# Nanobody substitutions against Complex 1 LYR protein domain-containing protein

The target is Complex 1 LYR protein domain-containing protein from Saccharomycetales.

Target sequence: MSTVVEHSAKDVLALYRSFLRNASKFGNYNFRSYFLRKTRDTFRENKNITDKEQIDKFFKQSQLDLAILKRQATISQMYHFDKTVVEKL

Starting nanobody, numbered sequentially along the chain: EVQLVESGGGLVQAGGSLRLSCAASGSISDIGAMGWYRQAPGKQRVVVASITIFGMRLYSNSVKGRFTISRDNAKNTVYLQMNSLKPEDTAVYYCWLLDLSDNDYWGQGTQVTVSS

Predicted starting complex, target first:
């Protein structure tokens, strides 16, 4: 039996801020704009859930998505750096 | 600075309804969430309902199904529609605002009294 965690607006906002922060790390304007819009759209698409279990499911899925975004942002920055490094290698 | 002005409190009989309003004013650039807390005599201030900038609504179990939070983004105003009021809903209701920098702002409080 999984334990449903009760989340506050502060918790949800902290998650949202983390998405915005990582989306903003993309150097390319089009990717940065895309991920900022995707973040806003994702959170707005889930605005009507009010059940504690559904909110917890959204939170947990969003944490997985955030981990993916963090890796994508890091790769984007490494790609700019890696192009320089690859030229050396 | 942000200022929060509450209205709509008062005395109501059990089973009745009230609508609270809270208007935010001042340097309002980065609202993350708004909502309502309440404090009964001798108890801690606890969350009642909140709404995030992206529209997610969060309710305490004690008010779910009876209270509805809504927001007018154009006016930076949040509302709490309180239906099927019970004596245990008697408290001072505080408007709350959380900005995107994690700063909390509080209203002066409005008394809600539900008589049996």

All structures and effects on binding described here are computed predictions, not experimental measurements.

## 1. p.Met56Leu

The binder's Met56, in CDR2, packs against target Val12, Asn46, Ile49 and Phe58. With leucine there, the variant scores level with the starting design, which is kept. Leucine retains Val12 and Ile49 and trades the others for Ile55, suggesting that this mostly hydrophobic patch accepts either side chain.

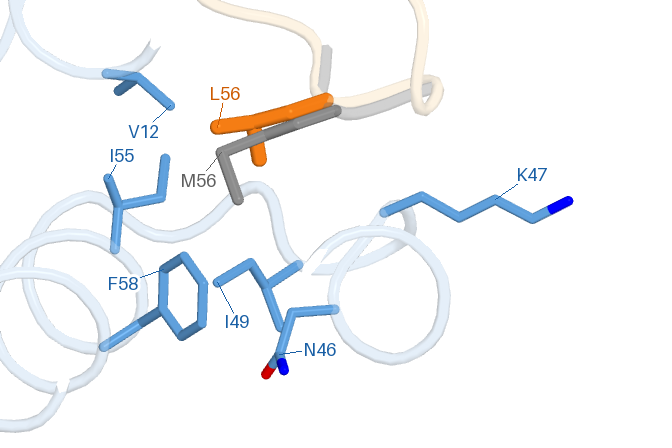
p.Met56Leu near target Val12, Ile49 and Ile55, with the old side chain gray, the new one orange and target residues blue. In every panel, a dashed line is a polar contact in that particular model; the text goes by what most predictions agree on, which may be fewer bonds.

## 2. p.Leu100His

In CDR3, Leu100 contacts target Leu13 and Arg17, and its backbone hydrogen-bonds to Arg17. Histidine scores about the same and is not adopted. The packing disappears but the backbone bond survives, so leucine's side chain may contribute little.

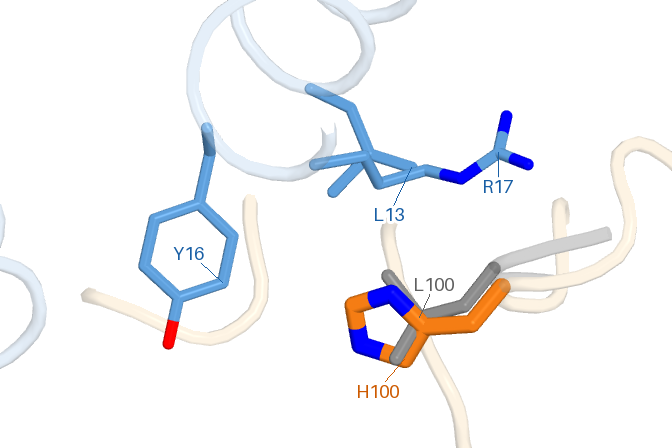
p.Leu100His beside target Leu13, Tyr16 and Arg17.

## 3. p.Arg57Gln

CDR2 residue Arg57 only grazes the target's Lys47–Thr50 loop and Ile55. The glutamine variant scores on a par with the starting design, which stays. Glutamine is similarly peripheral, so the positive charge appears dispensable.

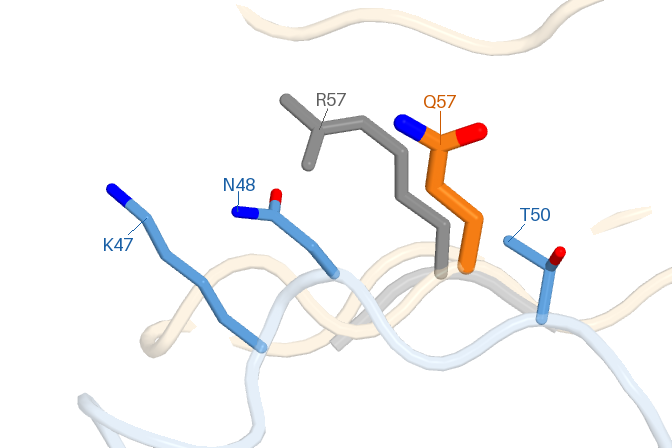
p.Arg57Gln beside target Lys47, Asn48 and Thr50.

## 4. p.Gly55Gln/p.Leu58Thr/p.Tyr59Asn

Within CDR2, Gly55 brushes target Lys47, Leu58 packs against Ala9 and Ile55, and the Tyr59 backbone hydrogen-bonds to Lys52. The combination scores far below the starting design. No reliable binding mode emerges. Lost hydrophobic surface or a strained turn could be responsible, but the substitutions cannot be separated.

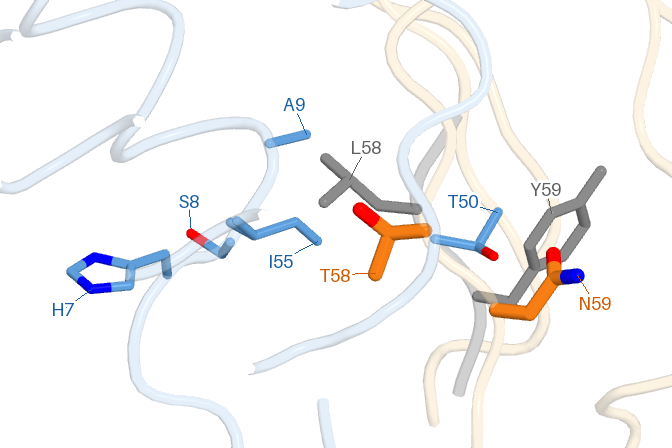
p.Leu58Thr and p.Tyr59Asn near target Ala9, Thr50 and Ile55.

## 5. p.Phe54Met

The ring of Phe54, in CDR2, rests against target Val12, Tyr16 and Phe43. Methinone-for-phenylalanine exchange alone scores far below the starting design. The model cannot place the binder confidently. Methionine is also hydrophobic, so this partly aromatic patch probably needs the broad, rigid ring.

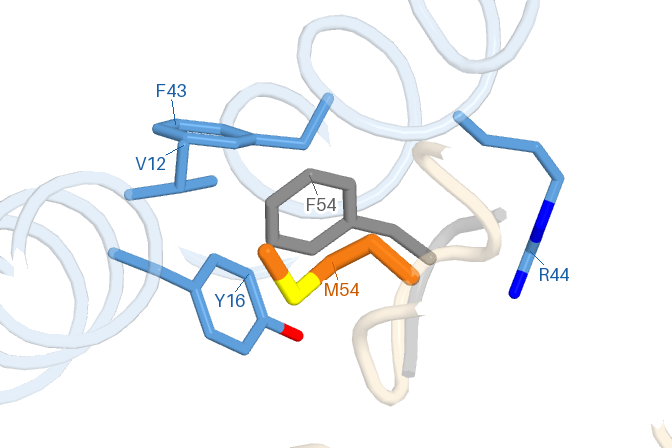
p.Phe54Met among target Val12, Tyr16, Phe43 and Arg44.

## 6. p.Tyr59Arg

The binder's Tyr59 meets target Lys52 through a backbone hydrogen bond. Arginine here scores below the starting design and leaves the pose uncertain. A backbone bond does not explain a side-chain preference, though tyrosine may help support the local structure.

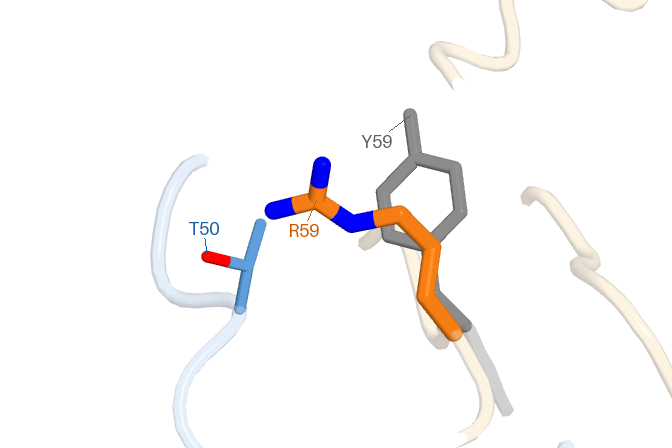
p.Tyr59Arg near target Thr50.

## 7. p.Met56Leu/p.Arg57Pro/p.Leu98Lys

Met56 occupies the patch around target Ile49, Arg57 skims the adjoining loop, and Leu98 in CDR3 packs against target Lys10 and Leu13. This variant scores far below the starting design, with no dependable pose. Since Leu56 is tolerated alone, suspicion falls on proline constraining the backbone or lysine bringing like charge toward Lys10.

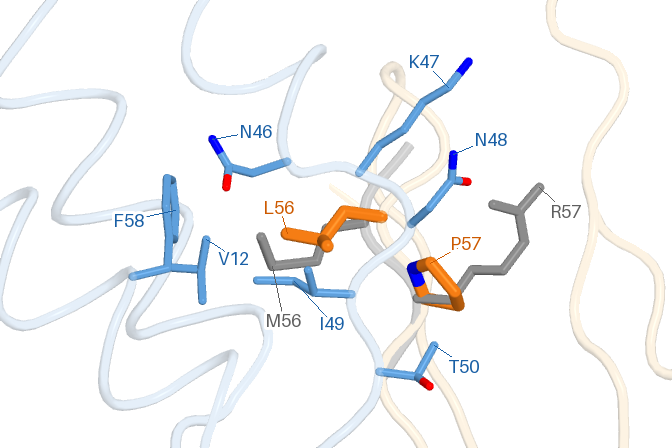
p.Met56Leu and p.Arg57Pro, laid onto the earlier design's pose, near target Val12, Asn48 and Ile49.

## 8. p.Met56Gly

Glycine removes the side chain that contacts target Val12, Asn46, Ile49 and Phe58. The result scores below the starting design, and its placement is unresolved. Given that leucine is tolerated, the position probably needs hydrophobic bulk rather than methionine specifically.

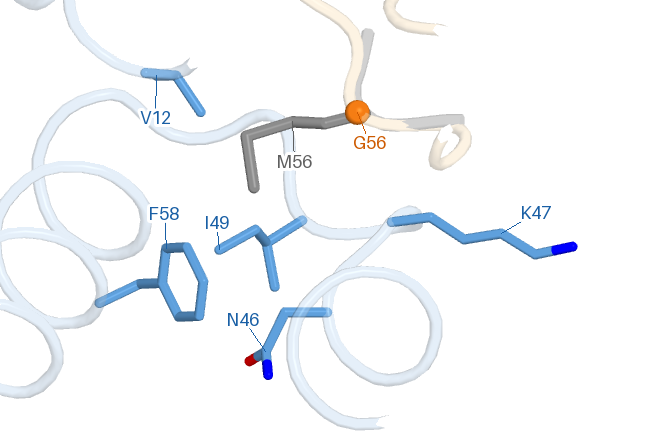
p.Met56Gly, laid onto the earlier design's pose, near target Val12, Ile49 and Phe58.

## 9. p.Thr52Phe/p.Met56Thr/p.Leu100Ala

Thr52 in CDR2 lightly touches target Ala9, while Met56 lies against the Ile49 patch and Leu100 against Leu13 and Arg17. Together the substitutions score far below the starting design. No trustworthy complex is predicted. Crowding at position 52 and reduced packing from the smaller replacements are both plausible causes.

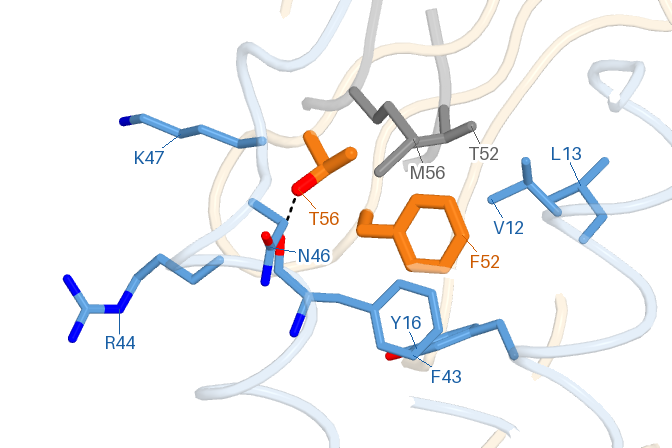
p.Met56Thr and p.Thr52Phe near target Val12, Leu13, Tyr16 and Phe43.

## 10. p.Asp99Tyr

Asp99, in CDR3, makes only glancing contact with target Leu13 and Arg17. The tyrosine variant scores above the starting design and becomes the best design so far. Tyr99 has no consistent target contact, and binder Leu100 stops packing against Arg17. The contacts leave the gain unexplained, although a change in loop conformation is possible.

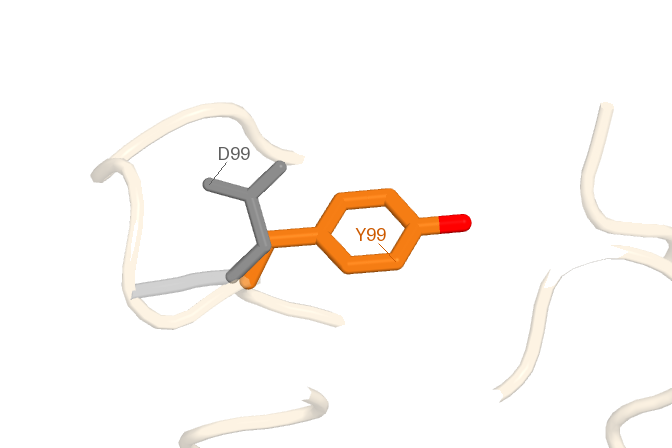
p.Asp99Tyr, with no target residue close enough to be drawn.

## 11. p.Tyr59Asn

In the Tyr99 design, Tyr59 makes no persistent contact with the target. Asparagine scores below that design and is dropped. It makes no lasting contact either. Binder Arg57 gains a hydrogen bond to target Asn48, but binder Leu58 loses target Ser8, and framework Lys64 loses its bond to the target's Thr50 backbone. Tyrosine may therefore help position its neighbors.

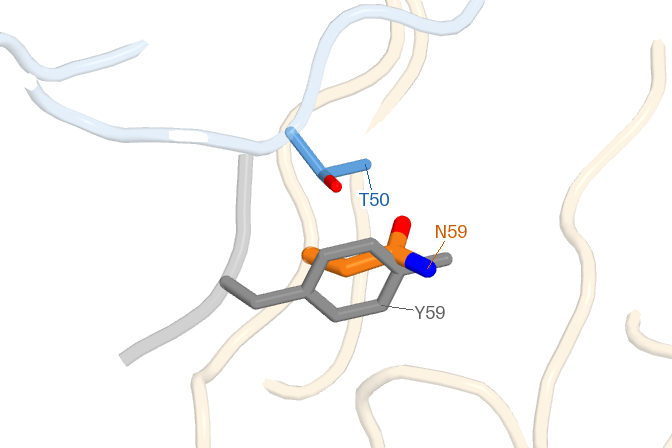
p.Tyr59Asn near target Thr50.

## 12. p.Ser101Trp

Ser101 in CDR3 has no regular partner on the target. Tryptophan scores above the best design so far and is carried forward with Tyr99. It packs against target Arg17 and Leu20, while binder Leu100 regains its Arg17 packing. The large indole probably covers helix surface beyond serine's reach, and such rings pair well with both arginine and leucine.

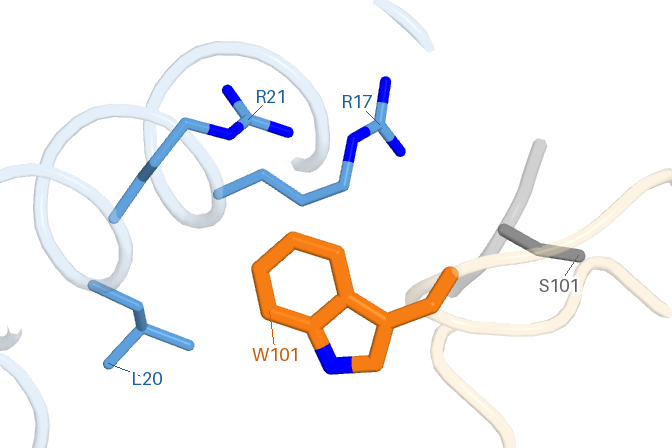
p.Ser101Trp beside target Arg17, Leu20 and Arg21.

## 13. p.Ser50Asp/p.Tyr59Phe/p.Leu98Asn

Ser50 in CDR2 grazes target Ala9, the Tyr59 backbone bonds to Lys52 in this design, and Leu98 contacts Lys10 and Leu13. The variant scores below the best design so far. Asp50 packs against Ala9, Phe59 lacks the backbone bond, and Asn98 keeps only Leu13. Polar groups against nonpolar surface may be costly, but no single cause is isolated.

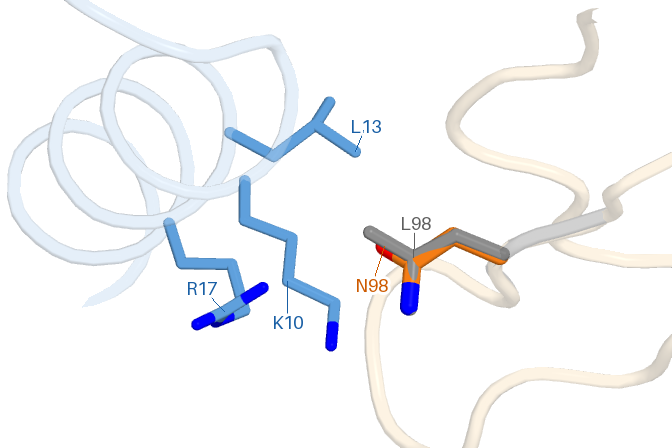
p.Leu98Asn beside target Lys10, Leu13 and Arg17.

## 14. p.Ile53Val/p.Leu58Phe/p.Leu100Met

Ile53 in CDR2 has no stable target contact, and Leu58 now packs only against target Ala9. Leu100 contacts Tyr16 and Arg17, with a backbone bond to the latter. Scoring above the best design so far, this variant replaces it.

Phe58 spreads across target His7, Ser8, Ala9, Val12 and Ile55. Met100 adds Leu13 but loses the backbone bond, and Val53 brushes Leu13 and Tyr16. Elsewhere, binder Thr52 gains packing on Ala9 as Trp96 loses it, and Met56 loses Val12. Broader hydrophobic coverage is a likely reason, though the credit cannot be divided.

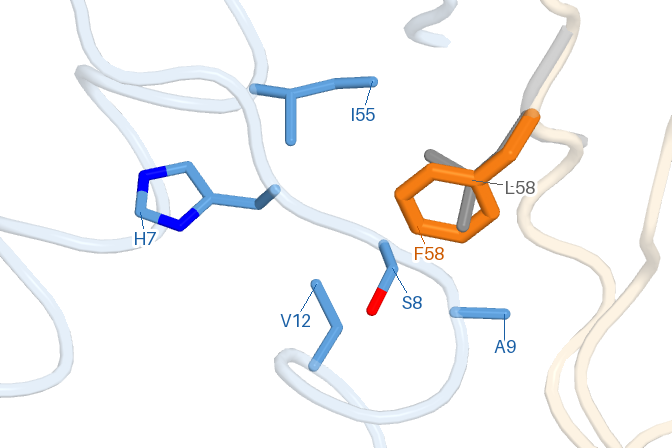
p.Leu58Phe against target His7, Ser8, Ala9, Val12 and Ile55.

## 15. p.Leu98Phe

The binder's Leu98 lies against target Lys10 and Leu13. Phenylalanine scores below variant 14, which remains the best design so far. The ring keeps both contacts, and target Lys10 gains packing with binder Trp96 and a salt bridge with Asp104. However, binder Trp101 loses target Leu20, suggesting that the added bulk shifts CDR3.

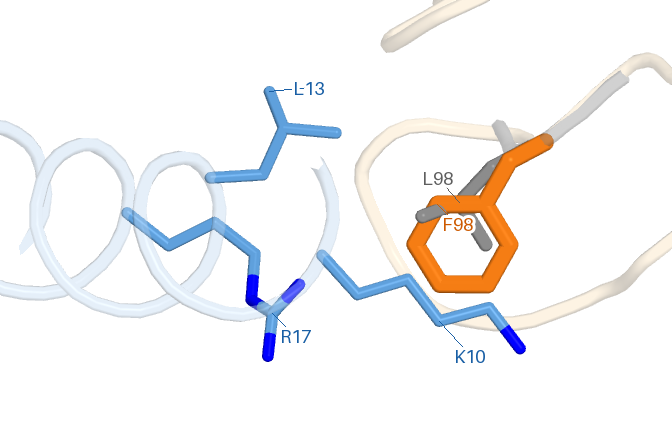
p.Leu98Phe beside target Lys10, Leu13 and Arg17.

## 16. p.Phe58Leu/p.Leu98Glu/p.Met100Leu

Leucine returns in place of Phe58, which spans target His7–Ala9, Val12 and Ile55, and of Met100, which contacts Leu13, Tyr16 and Arg17. Glutamate replaces Leu98, beside target Lys10 and Leu13. The combination scores far below the best design so far.

Leu58 reaches only Ala9, while Leu100 exchanges packing on Arg17 for a backbone bond. Glu98 forms salt bridges with Lys10 and Arg17 and still touches Leu13. These charge pairs apparently fail to offset the lost packing or the cost of a carboxylate against leucine.

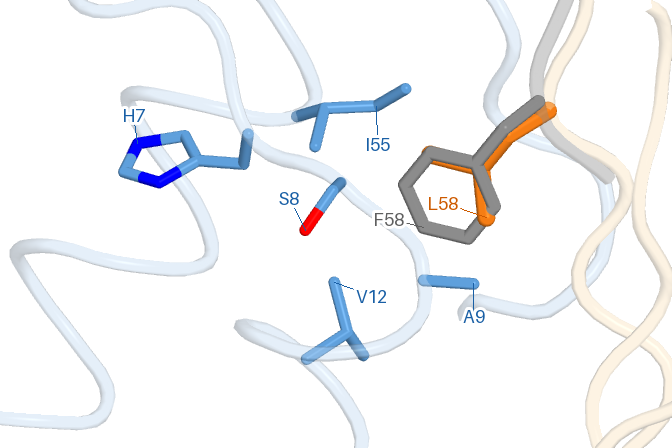
p.Phe58Leu near target His7, Ser8, Ala9, Val12 and Ile55.

## 17. p.Gly32Ile

Gly32, in CDR1, just reaches target Leu13. Isoleucine scores far below the best design so far and yields no convincing pose. A branched side chain may not fit here, or the loop may need glycine's backbone freedom.

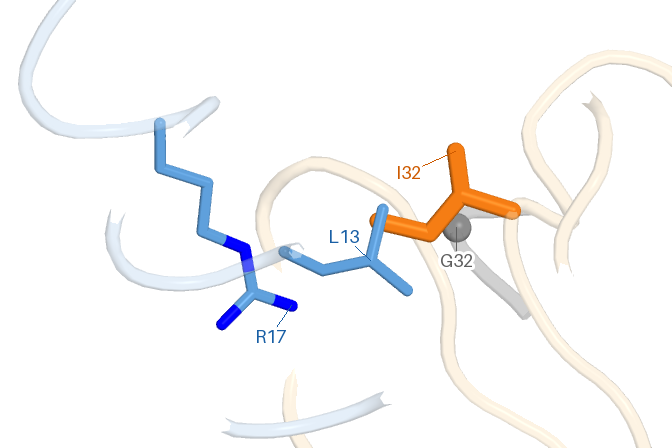
p.Gly32Ile near target Leu13 and Arg17.

## What the target favors

Variant 14 is the best overall, carrying p.Ile53Val/p.Leu58Phe/p.Asp99Tyr/p.Leu100Met/p.Ser101Trp. It scores far above the starting design, and its predicted interface is moderately confident.

Final sequence: EVQLVESGGGLVQAGGSLRLSCAASGSISDIGAMGWYRQAPGKQRVVVASITVFGMRFYSNSVKGRFTISRDNAKNTVYLQMNSLKPEDTAVYYCWLLYMWDNDYWGQGTQVTVSS

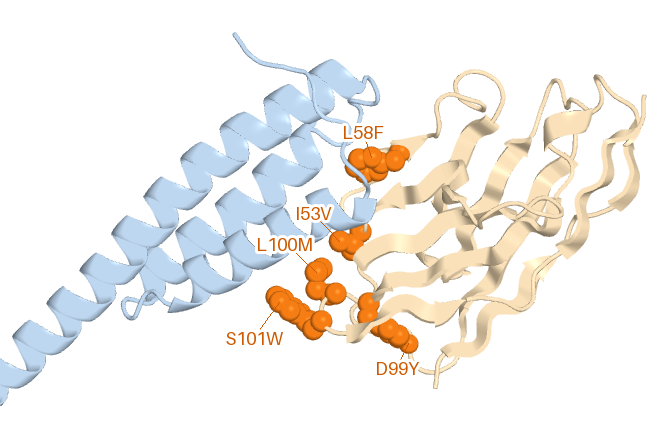
The final complex, with the target pale blue, the binder pale orange and side chains that differ from the start as orange spheres.

The predictions favor hydrophobic coverage of the target helix from Ala9 to Leu20 and the neighboring surface. In CDR2, they favor an aromatic ring at position 54 against target Val12, Tyr16 and Phe43, and methionine or leucine at 56 against Ile49. In CDR3, they favor leucine at 98 against target Lys10 and Leu13, and tryptophan at 101 against Arg17 and Leu20. Binder Phe58 and Met100 extend the coverage, though their support comes only from combined substitutions. Tyrosine is preferred at 59 and 99, probably for indirect reasons.

The predictions argue against replacing the ring at 54 with a flexible chain, removing the side chain at 56, or adding bulk at 32 or 98. Charged or polar residues at 98 appear only in lower-scoring combinations, even when they form salt bridges.